# Design review of an antibody Fv against an ExbD/TolR family protein

The site on this ExbD/TolR family protein from Asticcacaulis poses a problem of mixed chemistry. A loop, a helix and neighbouring strands place oily side chains close to charged groups and polar backbone, and a binder has to cover the former without burying the latter unpaired. Every structure and binding outcome described here is computed, not measured.

Target sequence: MTYKNATVIASIAVAFLHPPVATARTDPPAAVAIDVTIVVRVVDAKTVRVDDQDVAIGDLRTVLATQQGTAATRQTRILLAVSPQTPYDDFMAVLKQIQAWGYVRIALVRDDR

Starting Fv: VH: EVQLVESGGGLIQPGGSLRLSCAASGFTSSFYLLSWVRQAPGKGLEWVSVIRSDGNTYYADSVKGRFTISRDNSKNTLYLQMSSLRAEDTAVYYCARMYFFDDHYWGQGTMVTVSS VL: DIQMTQSPFTLSASVGDRVTITCRASQSIPNNLNWYQQKPGKAPKLLIYAAYSRQSGVPSRFSGSESGTDFTLTISSLQPEDFATYYCQQIDFDQLTFGQGTKVEIK

Here is the predicted structure of the unmutated complex.
């Protein structure tokens, strides 16, 4: 965890700073809500890719749960990467499944590869 | 280049039937949503119906049971069969091809007037 | 069914103003939200797809954003050609619901 204009992430234990610096004021060294983001690349209606691994849709719930760790499902961000050659219904099948598991922060991104 | 041209609009009495057509040029794929959207004079856009790439059809509650969307892929033509027409169905009817990204196209619309 | 509540219905503005139009979804939806511009007698024109992405040829003064179930279209500096009616639309399996529209008028 580095300081400065950092994106503020994760809960952080407070530390005491000594005299020349802010006292008791733990400026959150960027105290953060955990904002887990998982990239899911759509291959087709039954297969996605997470961390360069093909994942069958039937295994995806477990993979997402592992990746999100202790973050709440409702607060986990899913980036759903979709190529322009993907049939609409293949995308919707994957999207609907992810929604059914309780993920609500889903963003569609273009995958031009 | 994709172009959508609607036809079949006109004046019809309440209770009548009318079939709208949308001739598409430049279609090369069935990946897209094909939809009818209407706009009553001075009113906002109202989605009417969609046919999906898998052939499933969906309708707004206001037209369910009275309108039927269909397509003929060999002719690149989308249809809307309208029956039991009411004054409230008076609108410009647009044909549209939609996608989850940019690749959207709209026709210029065809006017349907339902009046005694 | 998902309802899209668009506000305001009418907005009076001057050239150069920053304009903000909001759509609220009745439940959580993905970013499958489009913004359209419509001028009288013309078909709607797509401005923004996927909540954030500008259609090709759309000026950079148009931008989209989201927060929870609220989606926002912003025009950073209104131009004379921007006086029109704006609609949001969500795209879902079963419905392609539009907001009620926002007419942007000369003040």
């Amino acid at each position: 965890m580095t300081y400065k204009n950092a994106t503020v992430i994760a809960s952080i234990a407070v530390a005491f700073l000594h005299p020349p610096v802010a006292t008791a004021r733990t400026d959150p060294p960027a105290a953060v809500a955990i904002d887990v983001t998982i990239v899911v690349r759509v291959v087709d209606a039954k297969t996605v890719r997470v961390d360069d691994q093909d994942v069958a849709i039937g295994d995806l719930r477990t993979v997402l749960a592992t990746q999100q760790g202790t973050a709440a499902t409702r607060q986990t961000r899913i980036l759903l990467a979709v190529s322009p050659q993907t049939p609409y219904d293949d995308f919707m099948a994957v999207l609907k499944q992810i929604q059914a598991w309780g993920y609500v922060r889903i963003a569609l991104v273009r995958d031009d590869r | 280049e994709v172009q959508l041209v609607e036809s079949g609009g006109g004046l019809i009495q309440p209770g009548g039937s009318l079939r709208l057509s949308c001739a598409a040029s430049g279609f090369t794929s069935s990946f897209y949503l094909l939809s009818w959207v209407r706009q009553a004079p001075g009113k906002g856009l109202e989605w009417v119906s969609v046919i999906r790439s898998d052939g499933n059809t969906y309708y707004a509650d206001s037209v369910k049971g009275r309108f039927t969307i269909s397509r003929d892929n060999s002719k690149n033509t989308l249809y809307l069969q309208m029956s039991s027409l009411r004054a409230e169905d008076t609108a410009v009817y647009y044909c549209a091809r939609m996608y989850f990204f940019d690749d959207h196209y709209w026709g210029q619309g065809t006017m349907v007037t339902v009046s005694s | 069914d998902i309802q899209m509540t668009q506000s305001p219905f009418t907005l009076s503005a001057s050239v150069g103003d920053r304009v903000t139009i909001t759509c609220r979804a009745s439940q959580s939806i993905p970013n499958n939200l489009n913004w359209y511009q419509q001028k009288p007698g013309k078909a709607p024109k797509l401005l923004i797809y996927a909540a954030y992405s500008r259609q090709s040829g759309v000026p950079s003064r148009f931008s989209g954003s989201e927060s929870g179930t609220d989606f926002t279209l912003t025009i950073s500096s209104l131009q004379p050609e921007d006086f029109a009616t704006y609609y949001c639309q969500q795209i879902d399996f079963d419905q392609l619901t539009f907001g009620q529209g926002t007419k942007v008028e000369i003040k």

Numbering runs sequentially along each chain and follows no antibody scheme. Binder residues carry VH or VL, and all others belong to the target. Each round modifies the parent sequence, meaning the best design so far. The starting Fv has no reliably predicted binding position, so its residues begin with no assignable contacts.

Round 1. VH Phe100→Glu / VL Asn32→Asp puts acids into CDR-H3 and CDR-L1, in place of an aromatic ring and a neutral amide. Checked in silico, the pair looks like a downgrade. The variant also lacks a dependable pose, so contacts cannot explain the result.

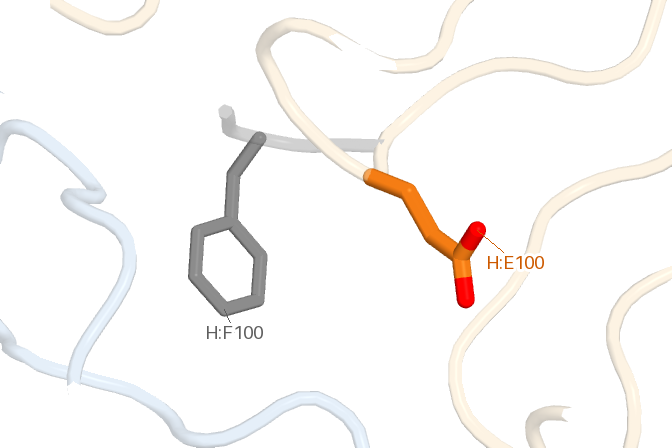
VH Phe100→Glu, with no target residue near enough to draw; close-ups show old side chains in gray, new ones in orange and target residues in blue. Each close-up shows one of several predicted models, with close polar atoms joined by dashes; the text follows the consensus of the predictions, so the two can differ.

Round 2. VH Arg52→His / VL Asn31→Tyr shortens a basic side chain in CDR-H2 and adds a ring to CDR-L1. Predicted binding to the target shows a loss relative to the parent sequence. The placement remains uncertain, and neither replacement can be singled out.

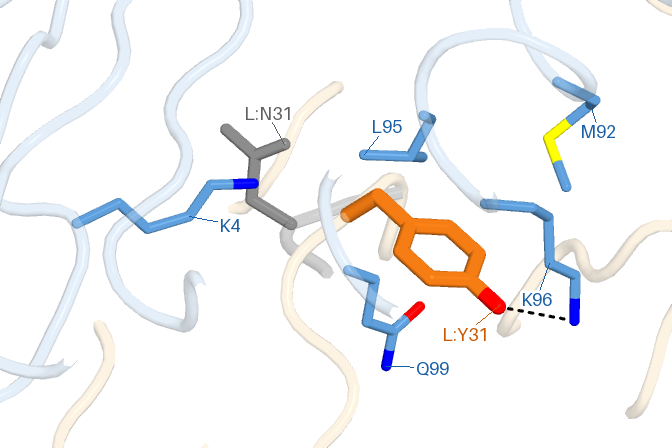
VL Asn31→Tyr with target Met92, Leu95, Lys96 and Gln99.

Round 3. VH Leu33→Ile / VL Phe93→Val brings β-branched side chains into CDR-H1 and CDR-L3. Our model suggests that this hinders recognition of the target. No credible interface emerges to show why.

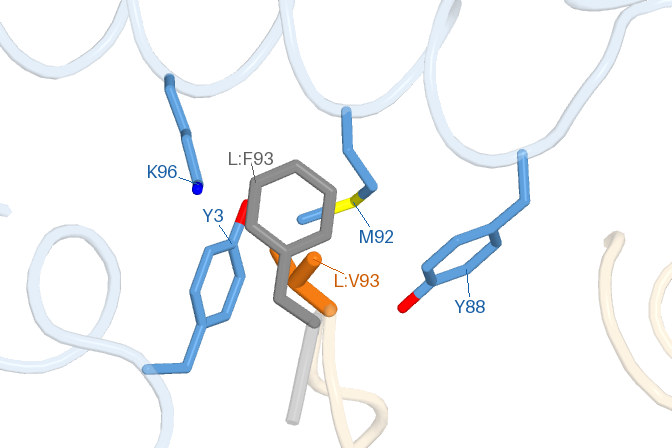
VL Phe93→Val with target Tyr3, Tyr88, Met92 and Lys96.

Round 4. VL Ile29→Arg / VL Pro30→Gln / VL Ile91→Val makes CDR-L1 more polar and trims a CDR-L3 side chain. The variant is expected to bind less tightly than the parent sequence. Its pose is unresolved. Position 29 commonly anchors CDR-L1 in the domain core, so a charge there may disturb the loop, though this round does not isolate that effect.

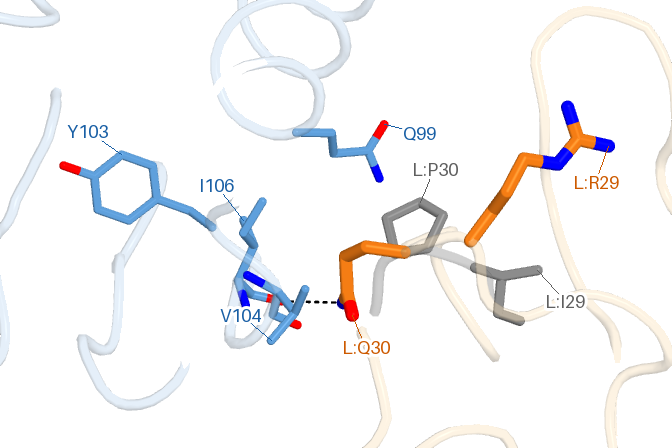
VL Ile29→Arg and VL Pro30→Gln with target Gln99, Tyr103, Val104 and Ile106.

Round 5. VH Asp54→Asn / VH Phe100→Trp / VH Asp102→Lys removes an acid from CDR-H2, and enlarges a ring and reverses a charge in CDR-H3. In silico, the combination looks like a step down. The Fv still finds no definite position, leaving the cause open.

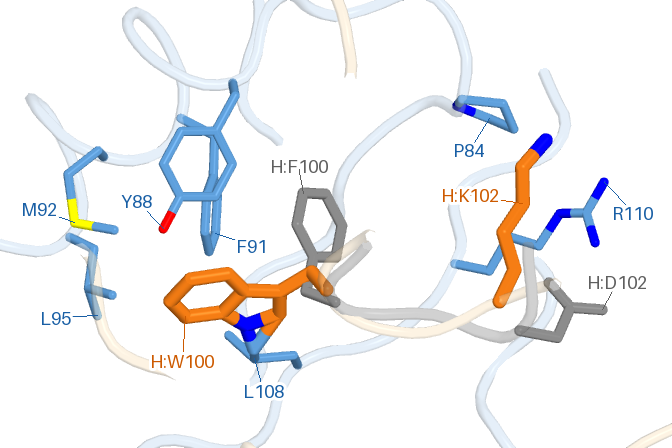
VH Phe100→Trp and VH Asp102→Lys with target residues including Tyr88, Phe91, Leu108 and Arg110.

Round 6. VH Phe31→Tyr adds a hydroxyl to a CDR-H1 ring. Computed binding falls below that of the parent sequence. The loss belongs to this replacement alone, but there is no trustworthy pose to explain it.

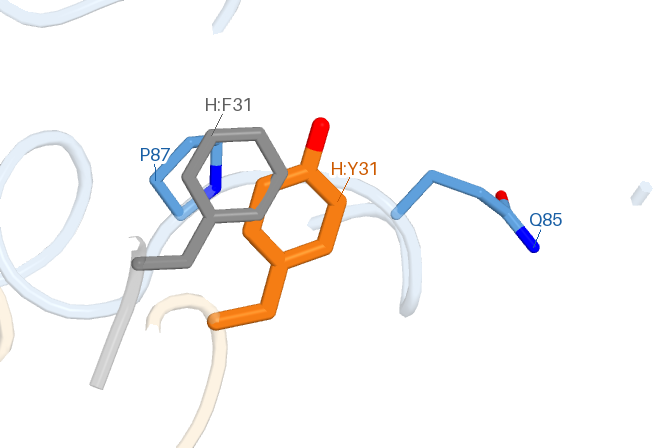
VH Phe31→Tyr with target Gln85 and Pro87.

Round 7. VH Phe31→Trp / VL Phe93→Tyr enlarges the same CDR-H1 ring and adds a hydroxyl in CDR-L3. The model suggests poorer recognition of the target. Contacts again cannot be assigned, and neither larger aromatic tried at VH 31 has helped to settle the complex.

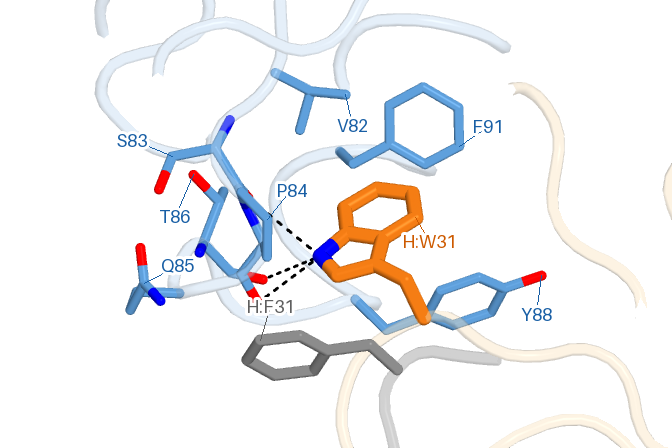
VH Phe31→Trp with target residues including Pro84, Gln85, Thr86 and Tyr88.

Round 8. VH Ser53→Gln / VH Asp54→Arg lengthens adjacent CDR-H2 side chains, neither with a known partner, and turns a negative charge positive. The variant is predicted to bind more tightly and becomes the parent sequence. A well-defined pose now appears. Both new residues rest against Pro87, VH Gln53 hydrogen-bonds to the backbone of Tyr88, and VH Arg54 forms a salt bridge with Asp90. Longer reach and complementary charge probably suit this acidic start of the helix, although the two contributions cannot be separated.

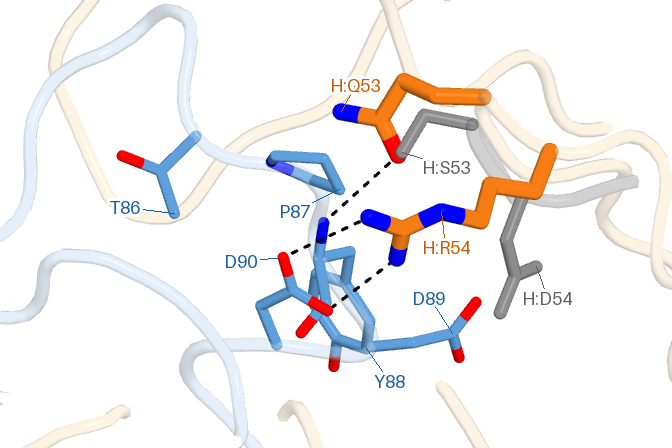
VH Ser53→Gln and VH Asp54→Arg with target Thr86, Pro87, Tyr88, Asp89 and Asp90.

Round 9. VH Phe101→Tyr alters a CDR-H3 ring that lies against Val82, Val109 and Arg110 on the target's strands. Checked computationally, it looks like a downgrade. The pose becomes unreliable again. Since a hydroxyl is the only difference, the likely cause is crowding or a polar group left unpaired against the valines.

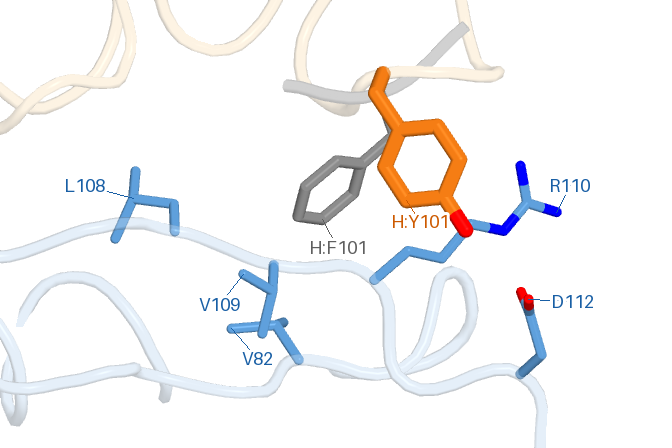
VH Phe101→Tyr with target Val82, Leu108, Val109, Arg110 and Asp112.

Round 10. VH Phe100→His / VL Leu96→Gly changes a CDR-H3 ring nestled against Tyr88, Phe91 and Leu108, and removes a CDR-L3 side chain that only grazes Tyr88. The predicted result is a large loss relative to the parent sequence. No stable placement survives. Histidine is probably too polar for this hydrophobic patch, and glycine may loosen its loop. Glu, Trp and His at VH 100 have all appeared in weaker designs, though always with other replacements.

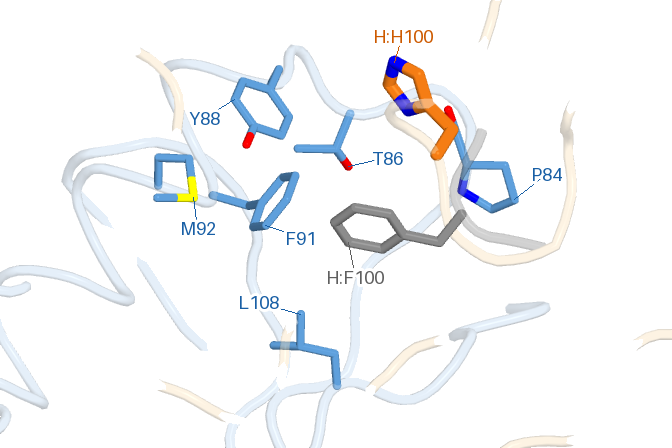
VH Phe100→His with target residues including Tyr88, Phe91, Met92 and Leu108.

Round 11. VH Leu33→Ala / VL Leu96→Phe shrinks a leucine that presses on Tyr88 and enlarges the one that brushes it. Our model suggests that recognition is essentially unaffected, and the parent sequence stays. Neither new residue keeps a steady target contact. VH Tyr99 gains a hydrogen bond to the Tyr88 backbone while VH Gln53 loses its own, and VL Asn32 stops packing against Leu108. These changes may roughly offset one another.

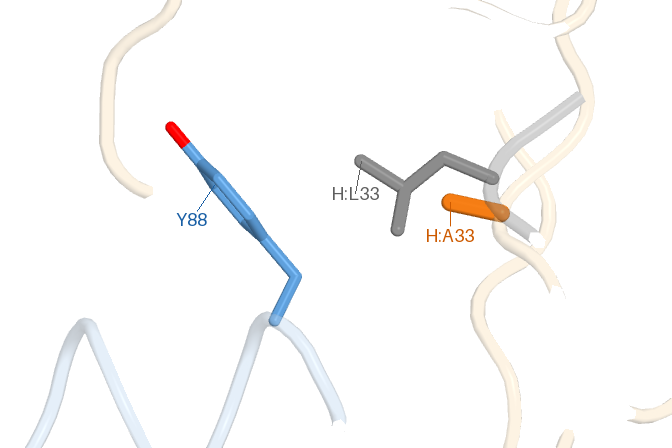
VH Leu33→Ala with target Tyr88.

Round 12. VL Pro30→Leu / VL Asp94→Leu replaces a CDR-L1 proline that touches Leu95 and a CDR-L3 acid with no consistent partner. By prediction, the variant should bind more tightly, and it becomes the parent sequence. The pose shifts, and VL Leu30 reaches Leu108 as well as Leu95, while VL Leu94 makes no lasting contact. Wider hydrophobic coverage is a plausible reason, but losing the negative charge could also contribute.

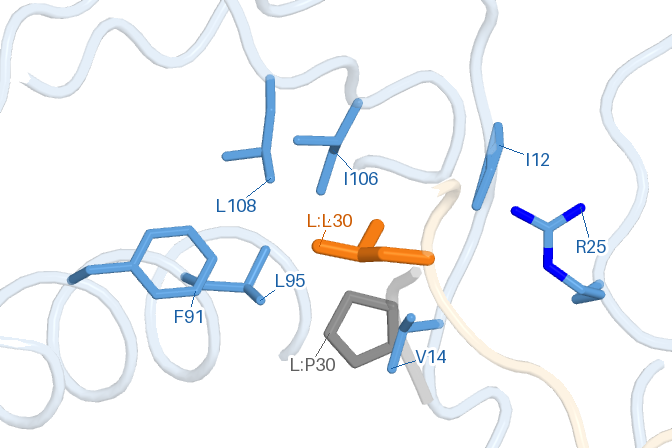
VL Pro30→Leu with target residues including Phe91, Leu95, Ile106 and Leu108.

Round 13. VL Asp92→Leu changes a CDR-L3 residue that hydrogen-bonds to Tyr88 through its own backbone. In silico it looks like an upgrade, and it is carried forward. The backbone bond persists and the leucine adds packing against Phe91. As the pose shifts, VL Leu94 meets Tyr88, while VH Asn56 gives up a hydrogen bond to Asp89 and VL Leu30 leaves Leu108. This isolated gain suggests that the hydrophobic face of the helix prefers a nonpolar neighbour to a carboxylate, which is costly to strip of water.

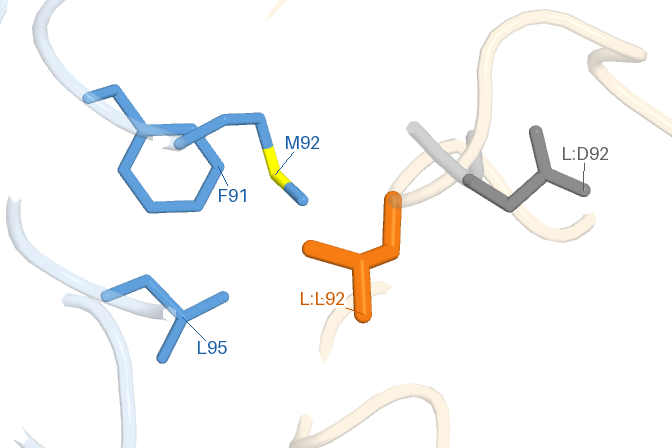
VL Asp92→Leu with target Phe91, Met92 and Leu95.

Round 14. VH Tyr32→Met / VL Leu92→Gln replaces that leucine, with its Tyr88 and Phe91 contacts, and a CDR-H1 tyrosine that covers Pro84 and Gln85 and hydrogen-bonds to the latter. Computed binding shows a large loss against the parent sequence. VH Met32 holds no steady contact, and VL Gln92 only skims Tyr88, Met92 and Leu95. The pose moves, and VH Gln53 loses its hold on Thr86, Pro87 and Tyr88. VH Arg54 gains a salt bridge to Asp89 and VH Phe100 gains packing on Tyr88, evidently without compensating. Weakening the grip on both loop and helix probably explains the drop, but the blame cannot be divided.

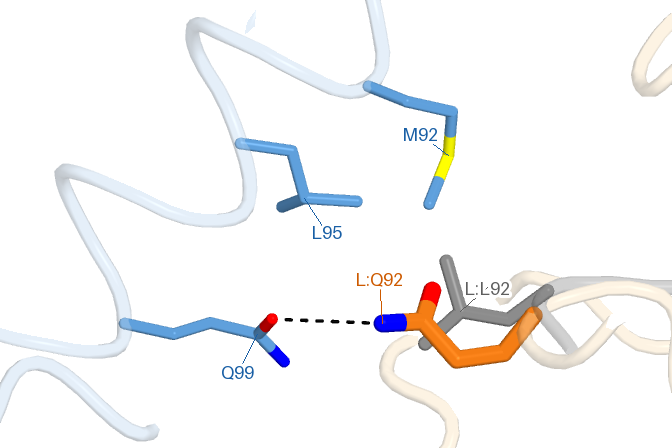
VL Leu92→Gln with target Met92, Leu95 and Gln99.

Round 15. VH Arg52→Leu / VL Asn32→Ala / VL Phe93→Asn replaces a CDR-H2 arginine that lies against Tyr88 and Asp89 and forms a salt bridge with the latter. The two VL residues have only glancing contacts, with Leu108 and Tyr88 respectively. The model suggests enhanced recognition, and this becomes the parent sequence. VH Leu52 keeps the Tyr88 packing without the salt bridge, both new VL residues remain marginal, and VL Leu30 regains Leu108. The salt bridge thus appears dispensable here. Improved hydrophobic fit may explain the gain, but no single replacement can take the credit.

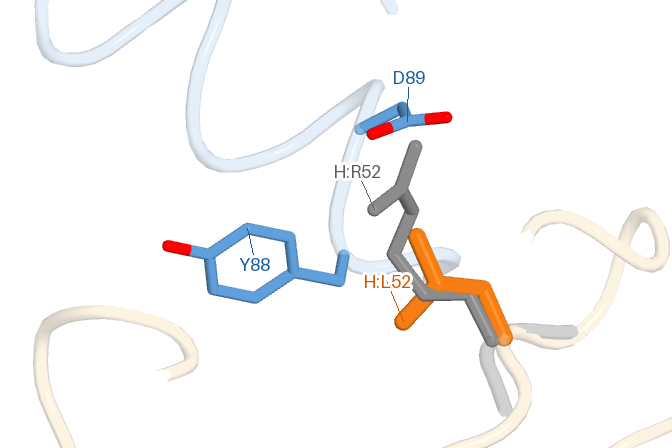
VH Arg52→Leu with target Tyr88 and Asp89.

Round 16. VH Gln53→Ser / VH Tyr99→Thr shortens two residues that face the target loop. VH Gln53 rests on Pro87 and hydrogen-bonds to the backbone of Thr86 and Tyr88, while VH Tyr99 in CDR-H3 contacts Pro84 and Tyr88 and bonds to the Thr86 backbone. The variant is expected to bind less tightly, so the parent sequence stays. VH Ser53 scarcely reaches Pro87, VH Thr99 has no stable contact, and VH Phe100 loses its packing on Val82. Both new side chains can form hydrogen bonds but are probably too short to reach the backbone.

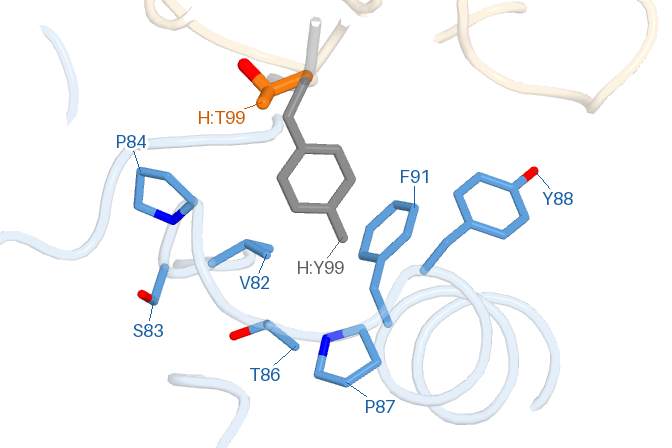
VH Tyr99→Thr with target residues including Pro84, Thr86, Pro87 and Tyr88.

The best design overall comes from round 15, with a confidently modelled interface and predicted binding far better than the start. It carries VH Arg52→Leu / Ser53→Gln / Asp54→Arg and VL Pro30→Leu / Asn32→Ala / Asp92→Leu / Phe93→Asn / Asp94→Leu.

Final Fv: VH: EVQLVESGGGLIQPGGSLRLSCAASGFTSSFYLLSWVRQAPGKGLEWVSVILQRGNTYYADSVKGRFTISRDNSKNTLYLQMSSLRAEDTAVYYCARMYFFDDHYWGQGTMVTVSS VL: DIQMTQSPFTLSASVGDRVTITCRASQSILNALNWYQQKPGKAPKLLIYAAYSRQSGVPSRFSGSESGTDFTLTISSLQPEDFATYYCQQILNLQLTFGQGTKVEIK

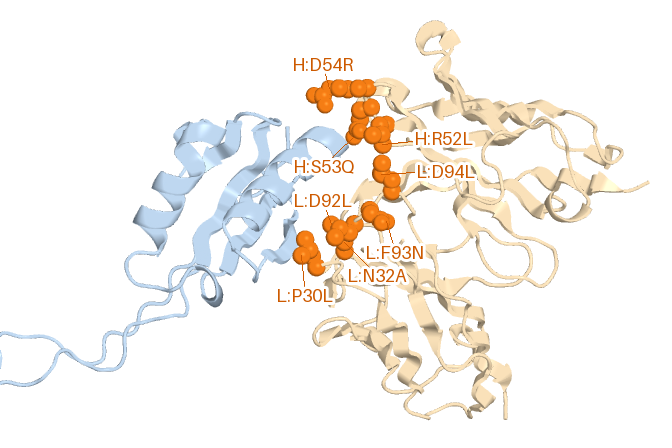
The final complex, with the target in pale blue, the binder in pale orange and side chains that differ from the start as orange spheres.

The predictions favor a hydrophobic centre on the target's helix and strands. VH Leu33, VH Leu52, VH Tyr99, VH Phe100 and VL Leu94 surround Tyr88, while VL Leu92 and VH Phe100 cover Phe91. VH Phe100 and VH Phe101 both meet Val82 and Leu108. VL Leu30 extends the coverage to Leu95 and Ile106, and VL Asn31 hydrogen-bonds to the Leu108 backbone.

Along the loop from Pro84 to Pro87, they favor long side chains that both pack and hydrogen-bond, namely VH Tyr32, VH Gln53 and VH Tyr99. Charges pair at the edges, VH Arg54 with Asp90 and VH Asp102 with Arg110, whereas Asp89 appears to need no salt bridge.

The predictions argue most directly against a hydroxyl on VH Phe101 and an acid at VL 92. Less certainly, because the evidence comes from combined replacements, they discourage polar side chains at VH 100 or VL 92, loss of the VH 32 tyrosine, and short side chains at VH 53 and VH 99.